The target was ribosome-binding factor A from Bacillota.

Target sequence: MKKNSIKNERINAEVQRALSRIIREEVKDPRIPVMVSVTQCKVAPDLKTCKAYISILGDETARTECHAALKSAAGFIRHGLAGSLNMRITPEITFIMDDSIQYGVEMSQKIDEVMARQNAESAAAGEGTDEQTDAEETGCAE

Starting binder sequence: GFEMKFHLFMMRFRKLMRKVMRKLKLAKKKSKKKRRRIKRRLRRKLRKFRKLYEEFAKEVKEKGGPMMEVLMETVSYHLSYYERQVQ

Here is the predicted structure of the unmutated complex.
Amino acid sequence: MKKNSIKNERINAEVQRALSRIIREEVKDPRIPVMVSVTQCKVAPDLKTCKAYISILGDETARTECHAALKSAAGFIRHGLAGSLNMRITPEITFIMDDSIQYGVEMSQKIDEVMARQNAESAAAGEGTDEQTDAEETGCAE
Amino acid sequence: GFEMKFHLFMMRFRKLMRKVMRKLKLAKKKSKKKRRRIKRRLRRKLRKFRKLYEEFAKEVKEKGGPMMEVLMETVSYHLSYYERQVQ
């Protein structure tokens, strides 16, 4: 079982790397934003299917448009995968758009608390100059 | 563990990218002088994060797995994109 887990992890990472490159560099659909990431790939044990989790930094409309773009390009993406992967079978890709699934609610809360502490430390160290820079626009109001 | 450290790094990265995207969008509607000031401040933030990225990427190679390494490559790509935008 350790051996199968390591093989599955390597397969998932290889597909993830190839998908990331293809989506970023080869899919020329403007509905796919610059900040697109393949956060995880789950290749089925029979290698016939793959769930690709996609994250973007955008609103709901941007996510819906990105999802549609990826679905319409699925054949092109799979063809690119076949050329990039050293696998006998190229999985069919199901794109799942979910920026919020990466962490559970409890984990997200814990992370927010740590980030709040870090932000407070940064503000004490003068990171609050970002707010001063925005206020400096009023100083340039001539 | 290291998995938590990796998740915190990624959340910090996403928070920075969201801020950069928002500030650059707003800067398009500002005067040339204010736009330059915004870009200068963002350049400093990106440089600071790039240093953190370089140090953390070494840890990911030592302690992380293949999935984390792929995500770090993606982080570098997005950092480079916005580093060019604030030049």
């Amino acid at each position: 079982m350790k051996k199968n887990s390591i093989k599955n992890e390597r397969i998932n990472a290889e597909v993830q790397r190839a998908l990331s490159r293809i989506i970023r560099e080869e899919v020329k659909d403007p509905r796919i934003p610059v900040m697109v990431s393949v956060t995880q790939c789950k290749v089925a044990p029979d290698l016939k299917t793959c769930k690709a989790y996609i994250s973007i930094l955008g609103d709901e409309t941007a996510r819906t448009e990105c999802h549609a773009a990826l679905k319409s390009a699925a054949g092109f993406i799979r063809h690119g995968l076949a050329g990039s992967l050293n696998m006998r079978i190229t999985p069919e890709i199901t794109f799942i758009m979910d920026d919020s699934i990466q962490y559970g609610v409890e984990m997200s809360q814990k992370i927010d608390e740590v980030m709040a502490r870090q932000n407070a430390e940064s503000a004490a160290a003068g990171e609050g100059t970002d707010e001063q820079t925005d206020a400096e626009e009023t100083g340039c109001a001539e | 563990g290291f998995e938590m450290k990796f998740h915190l790094f990624m959340m910090r990265f996403r928070k920075l990218m969201r801020k950069v995207m928002r500030k650059l969008k707003l800067a398009k509607k500002k005067s040339k002088k204010k736009r330059r000031r915004i870009k200068r401040r963002l350049r400093r933030k990106l440089r600071k994060f790039r240093k953190l990225y370089e140090e953390f990427a070494k840890e990911v190679k030592e302690k992380g797995g293949p999935m984390m390494e792929v995500l770090m490559e993606t982080v570098s790509y997005h950092l480079s994109y916005y580093e060019r935008q604030v030049q």

All structures and binding effects described here were computed, and would need experiments to confirm them.

## Mutant 1: M4F and R12E

In the binder's first helix, Met4 lay against the target's Met107, Lys110 and Ile111, while Arg12 had no steady partner. With M4F and R12E, association was predicted to be less favorable than for the parent, the starting design.

The binder shifted, and Phe4 traded the target's Lys110 for Val114, while Glu12 remained unengaged. These contacts did not explain the loss, and the parent was retained.

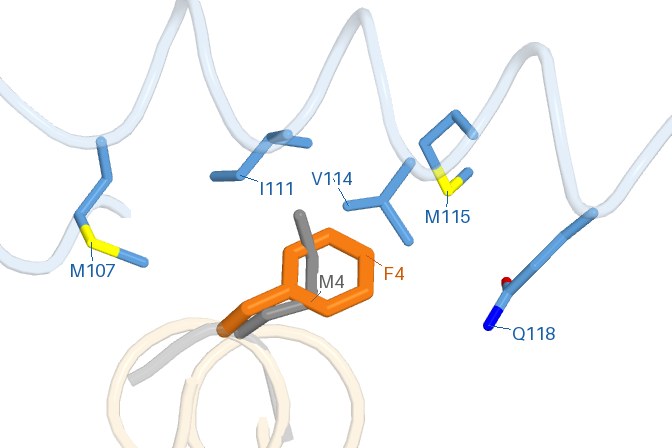
M4F near target Met107, Ile111 and Val114, with the old binder overlaid on the new pose (old side chain gray, new orange, target blue). These views use one predicted model apiece and draw its polar contacts as dashes; the text follows the consensus of the predictions, so the two can differ.

## Mutant 2: L71R and T74D

In the binder's third helix, Leu71 rested on Thr39 of a target strand, and Thr74 grazed target Ser20, Arg24, Val36 and Ser37. Swapping in L71R and T74D gave a plainly stronger binder in the prediction.

Arg71 kept the Thr39 contact, and Asp74 hydrogen-bonded to Ser37. Polar side chains may have suited this hydroxyl-bearing strand, though either replacement could have been responsible. This mutant became the parent.

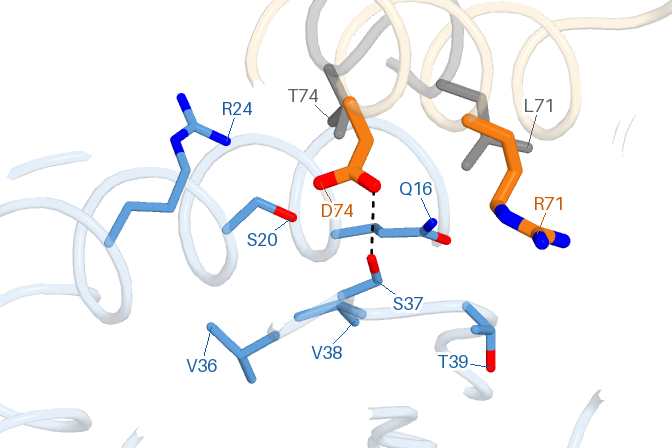
T74D and L71R beside target Ser20, Arg24, Ser37 and Thr39.

## Mutant 3: M10Q and Y82F

Binder Met10, in the first helix, had no lasting target contact, and Tyr82, in the third, touched the target loop at Val34 and Met35. The M10Q and Y82F mutant was expected to bind on par with the parent.

Despite a change in pose, Phe82 kept the same partners and Gln10 found none, suggesting that the tyrosine hydroxyl was dispensable. Neither replacement was kept.

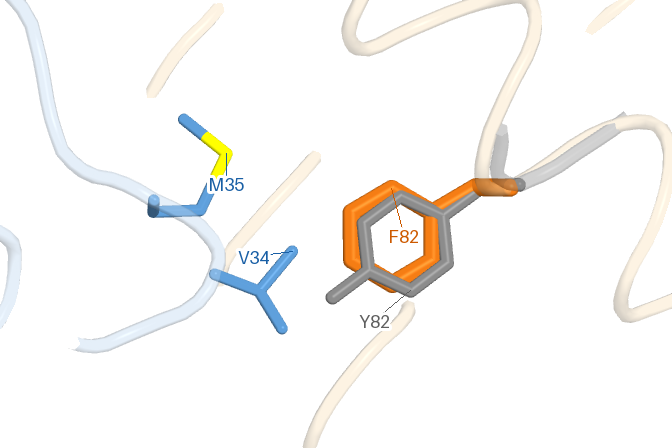
Y82F beside target Val34 and Met35, with the old binder overlaid on the new pose.

## Mutant 4: M10Q and M67Q

M10Q was next paired with M67Q, in the binder's third helix, where Met67 touched target Asn12, Ala13 and Gln40. Predicted affinity improved.

The binder repositioned, with Gln67 against Asn12 and Ala13 and Gln10 still free. An amide plausibly suited this largely polar patch better than methionine. Mutant 3 pointed toward M67Q as the cause without isolating it. Both replacements were carried forward.

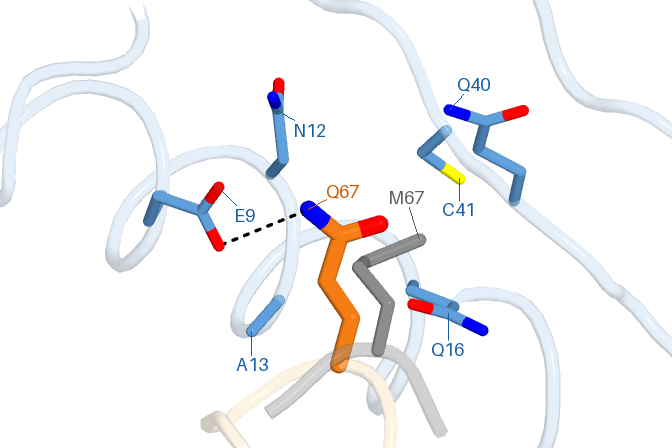
M67Q among target Asn12, Ala13, Gln16 and Gln40.

## Mutant 5: R71F and Y77R

Binder Arg71 lay on target Thr39, and Tyr77, further along the third helix, on target Arg24. For the binder carrying R71F and Y77R, the model strongly disfavored association relative to the parent.

Phe71 still reached Thr39, but Arg77 brought a positive charge close to Arg24. The pose changed, and binder Phe13 and Met17 left target Met35. Charge repulsion was a likely contributor, possibly alongside the loss of Arg71. The parent stood.

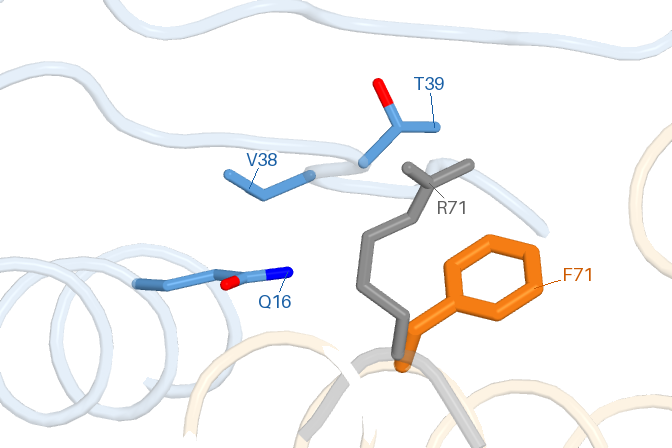
R71F near target Gln16, Val38 and Thr39.

## Mutant 6: Q67L and E73M

Binder Gln67 touched Asn12 and Ala13 on a target helix, and Glu73 formed a salt bridge with Arg17 on that same helix. Introducing Q67L and E73M left a much weaker binder by prediction.

In a shifted pose, Leu67 added contact with target Glu9, while Met73 merely leaned on Arg17. Hydrophobic contact apparently could not make up for the lost amide and charge pair. Both replacements were dropped.

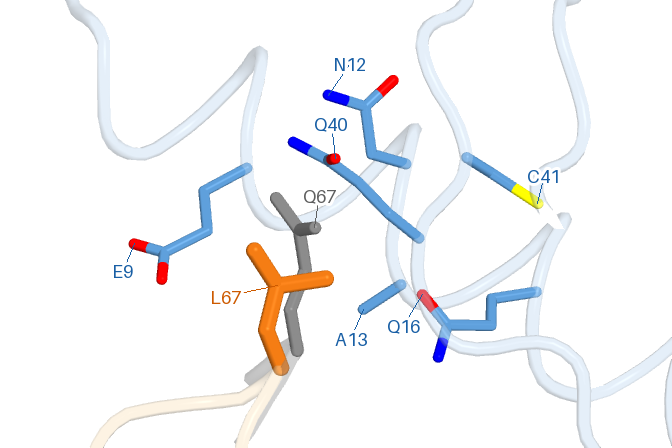
Q67L near target Glu9, Asn12 and Ala13.

## Mutant 7: R18K and Q67L

Arg18, in the binder's first helix, rested on Leu57 in a target loop, and Gln67 on target Asn12 and Ala13. For the R18K and Q67L mutant, expected binding was weaker than the parent's.

Lys18 stayed on Leu57 and Leu67 again reached Glu9, but binder Phe13 lost Met35 and binder Arg71 lost Thr39. A second decline with Leu67 suggested a preference for glutamine there, while the steeper fall in mutant 6 hinted that Glu73 also mattered. The parent was unchanged.

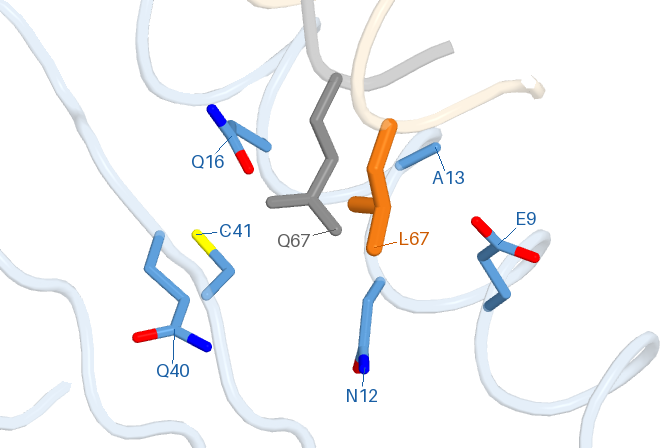
Q67L beside target Glu9, Asn12, Ala13 and Gln40.

## Mutant 8: M11V, R14A, R18L and H78Y

Along the binder's first helix, Met11 touched target Ile111, Arg14 hydrogen-bonded to Ser55, and both Arg14 and Arg18 lay on Leu57. In the third helix, His78 contacted target Val34 and Met35 and hydrogen-bonded to the Val34 backbone. With M11V, R14A, R18L and H78Y, computed affinity rose.

The binder settled differently. Val11 met target Gly104 and Val105, and binder His7 and Lys15 gained contacts on that same helix. Ala14 and Leu18 gave Leu57 nonpolar neighbors. Tyr78 touched target Arg24 and Met35 and hydrogen-bonded to the backbone of Val34 and Val36.

Smaller nonpolar side chains may have improved the first helix's fit while tyrosine secured the loop, but no single replacement could be credited. All four entered the new parent.

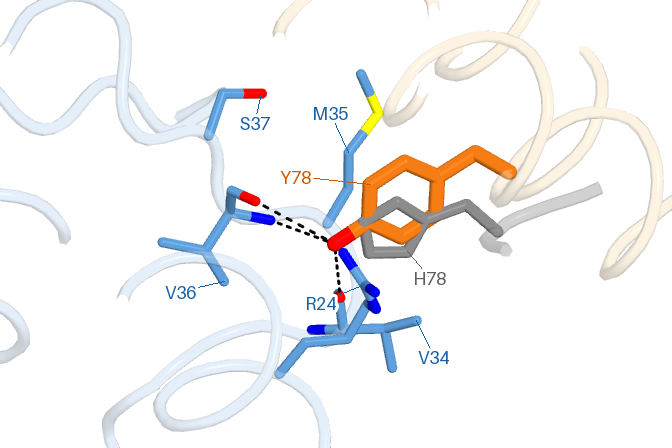
H78Y beside target Arg24, Val34, Met35 and Val36.

## Mutant 9: V70R and Y78Q

Val70, in the binder's third helix, sat against target Ala13, Gln16 and Arg17, while Tyr78 spanned Arg24 and the Val34 loop. Association of the V70R and Y78Q mutant was computed to be less favorable than the parent's.

Arg70 gained a salt bridge with target Glu14 but approached the like-charged Arg17. Gln78 kept the backbone hydrogen bonds and added another to target Ser37, yet lost Arg24. Repulsion or the missing ring may have outweighed the new bonds, and neither replacement was kept.

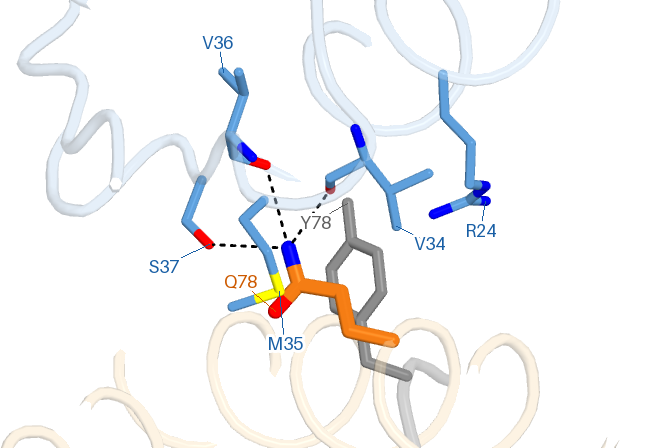
Y78Q near target Arg24, Val34, Val36 and Ser37.

## Mutant 10: V11Q and V70F

Binder Val11 touched target Gly104 and Val105, and Val70 touched Ala13, Gln16 and Arg17. Swapping in V11Q and V70F was predicted to make a far weaker binder.

Gln11 lost Val105, and Phe70 exchanged Ala13 for Ser20. Compact valines probably fitted these close helix-to-helix contacts better than larger side chains did. The parent was retained.

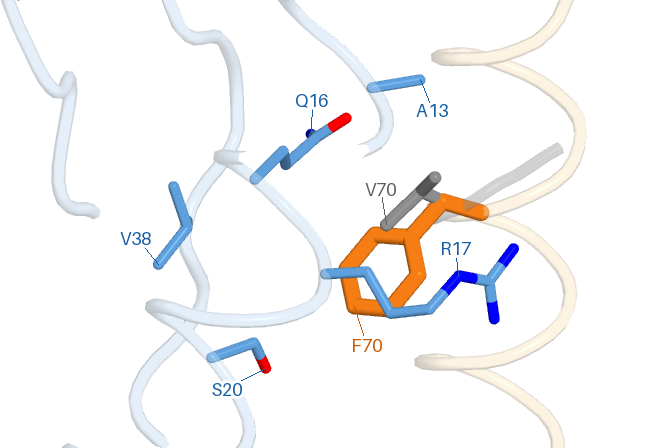
V70F among target Ala13, Gln16, Arg17 and Ser20.

## Mutant 11: A14Y, Q67N, V70F and Y78F

Binder Ala14 lay on target Leu57, Val70 on the helix around Gln16, and Tyr78 on Arg24 and the Val34 loop. In this parent, Gln67 touched target Asn12, Ala13, Gln16 and Gln40 and hydrogen-bonded to the Cys41 backbone. With A14Y, Q67N, V70F and Y78F, binding was expected to fall far below the parent's.

The pose moved, and Tyr14 gained target Met35, Ile101 and a hydrogen bond to Ser37. The shorter Asn67 bonded to Gln16 and the Thr39 backbone in place of Cys41. Phe70 again lost Ala13, and Phe78, lacking a hydroxyl, lost the bonds to the loop backbone. Added bulk and lost bonds could both have hurt, and the mutant was discarded.

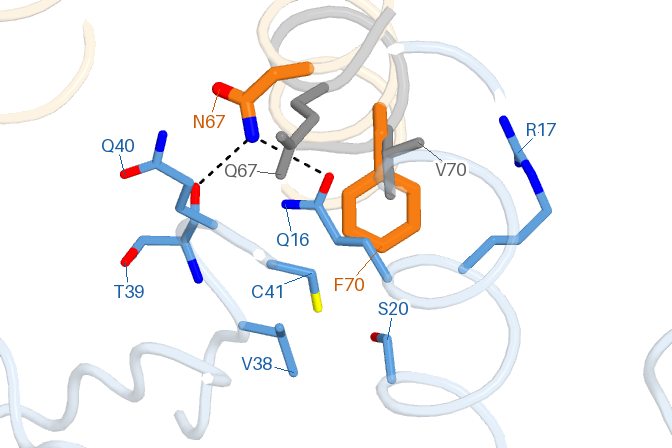
Q67N and V70F near target Gln16, Ser20, Thr39 and Cys41.

## Mutant 12: Q10M and D74T

Binder Gln10 only brushed target Ile101, while Asp74 by now hydrogen-bonded to target Ser20 and formed a salt bridge with Arg24. With the reversions Q10M and D74T, modelled affinity was maintained.

Met10 was similarly peripheral, and Thr74 made only glancing contacts. Asp74's bonds thus seemed to add little overall, perhaps because they competed with water, hinting that L71R had mattered more in mutant 2. The parent stayed.

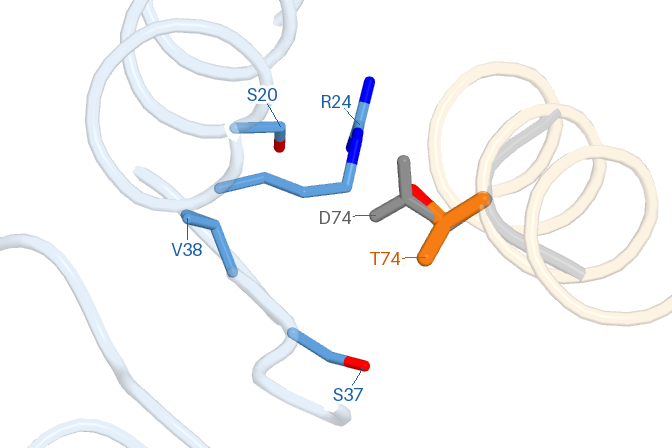
D74T near target Ser20, Arg24 and Ser37.

## Mutant 13: Q67G, E73I, Y78F and Y81Q

Along the binder's third helix, Gln67 bonded to the target's Cys41 backbone, Glu73 paired with Arg17, Tyr78 bonded to the loop backbone, and Tyr81 touched Val34. For the binder carrying Q67G, E73I, Y78F and Y81Q, predicted association was disfavored relative to the parent.

Gly67 scarcely met the target, Ile73 and Gln81 had no steady partners, and Phe78 kept its packing without the hydrogen bonds. These losses probably added up, though their shares were unknown. No replacement was kept.

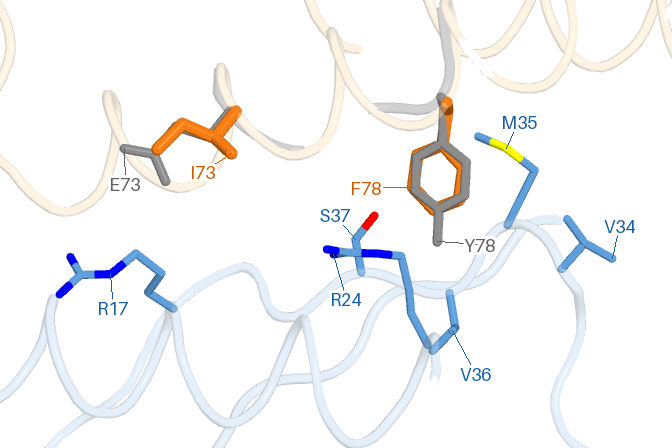
Y78F and E73I near target Arg17, Arg24, Val34 and Val36.

## Mutant 14: F13Y and Y82F

Phe13, in the binder's first helix, lay against target Met35, and Tyr82 now only skimmed Val34. Introducing F13Y and Y82F left an about equally good binder in the model.

Both new rings touched Met35, as did binder Met21. An aromatic ring with or without a hydroxyl appeared acceptable at either position. The parent was kept.

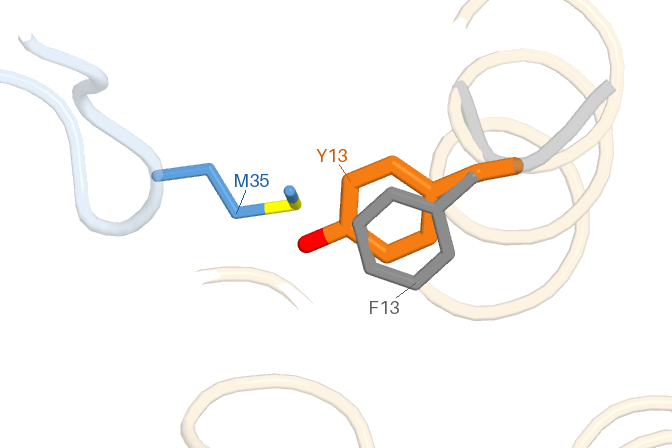
F13Y beside target Met35.

## Mutant 15: L18W and Y82L

Binder Leu18 rested on target Leu57, and Tyr82 lay at the fringe of Val34. The L18W and Y82L mutant was expected to bind more weakly than the parent.

Trp18 stayed on Leu57. Leu82 and binder Met21 and Tyr81 gained contact with target Met35, while Phe13 lost it. Tryptophan may have been too bulky, but the contacts gave no clear explanation. The parent stood.

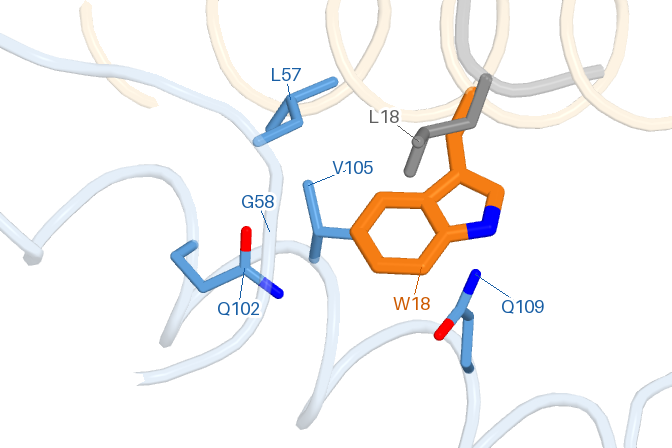
L18W near target Leu57, Gly58 and Val105.

## Mutant 16: Q10A and R71E

Binder Gln10 barely reached target Ile101, and Arg71 lay on Thr39. With Q10A and R71E, predicted affinity worsened sharply.

Ala10 and Glu71 had the same neighbors as before, so the contacts did not account for the drop. Since position 10 had seemed tolerant, charge reversal at 71 was the likelier cause, perhaps because the target is acidic overall. Both replacements were dropped.

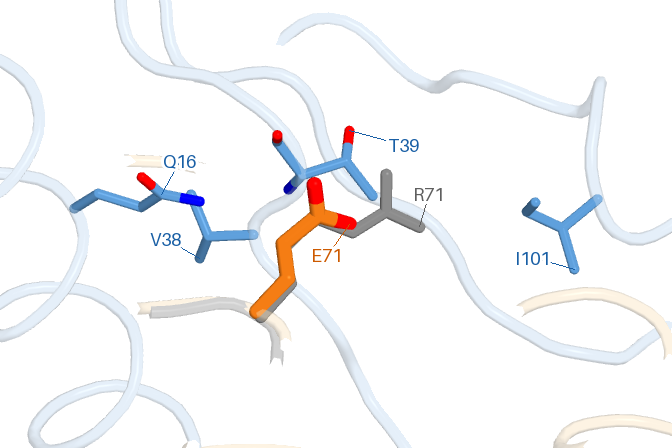
R71E near target Gln16, Thr39 and Ile101.

## Mutant 17: Q10E, R71Y, E73R and Y77F

Binder Gln10 skimmed target Ile101, Arg71 touched Thr39, Glu73 paired with Arg17, and Tyr77 lay on Arg24. For the binder carrying Q10E, R71Y, E73R and Y77F, computed association was far less favorable than the parent's.

In an altered pose, Glu10 rested on Ile101 and Phe77 kept Arg24, but Tyr71 lost Thr39 and Arg73 faced the like-charged Arg17. Turning a salt bridge into repulsion probably hurt, as may the loss of Arg71. The parent was retained.

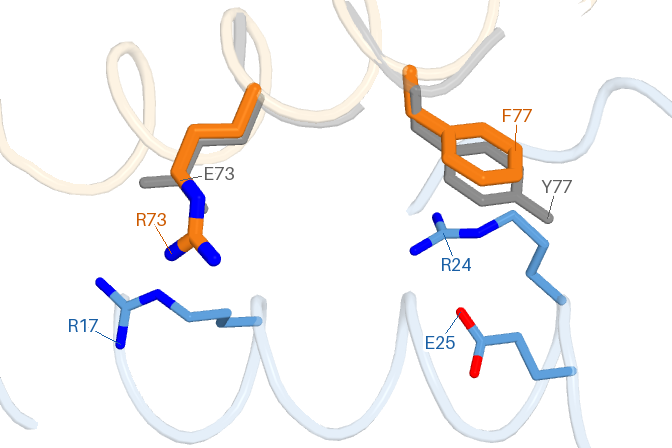
Y77F and E73R near target Arg17, Arg24 and Glu25.

## The resulting design and the target's preferences

Mutant 8 was the best design overall, carrying M10Q, M11V, R14A, R18L, M67Q, L71R, T74D and H78Y. It was predicted to bind far better than the starting design, with a confidently modelled interface.

Final binder sequence: GFEMKFHLFQVRFAKLMLKVMRKLKLAKKKSKKKRRRIKRRLRRKLRKFRKLYEEFAKEVKEKGGPQMEVRMEDVSYYLSYYERQVQ

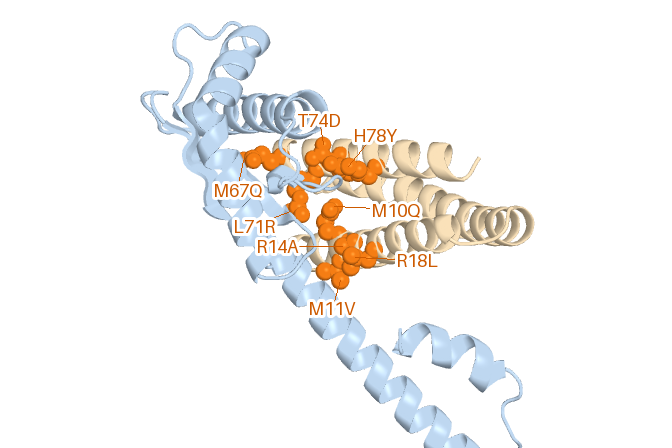
The whole final complex, with the target pale blue, the binder pale orange and side chains that differ from the start as orange spheres.

Replacements were always tested in groups, so preferences at single positions remained inferences. On the binder's first helix, the predictions favored small to medium nonpolar side chains: Val11 against target Gly104 and Val105, and Ala14 and Leu18 against Leu57. An aromatic residue at 13 joined Met17 on target Met35. His7 touched target Ser100 and Ile101, and Lys15 bonded to Ser108 and Asp112, though neither was varied.

On the third helix, they favored Gln67 reaching the target's Cys41 backbone, a compact Val70 against Ala13, Arg71 over Thr39, and Glu73 paired with Arg17. Tyr77 lay on target Arg24 and Tyr81 on Val34, while Tyr78 offered both a ring for packing and a hydroxyl for the loop backbone. Binder positions 10, 74 and 82 appeared more forgiving.

The predictions argued against positive charges facing target Arg17 or Arg24, bulky residues at binder positions 14, 18 and 70, and giving up Gln67, Arg71, Glu73 or Tyr78.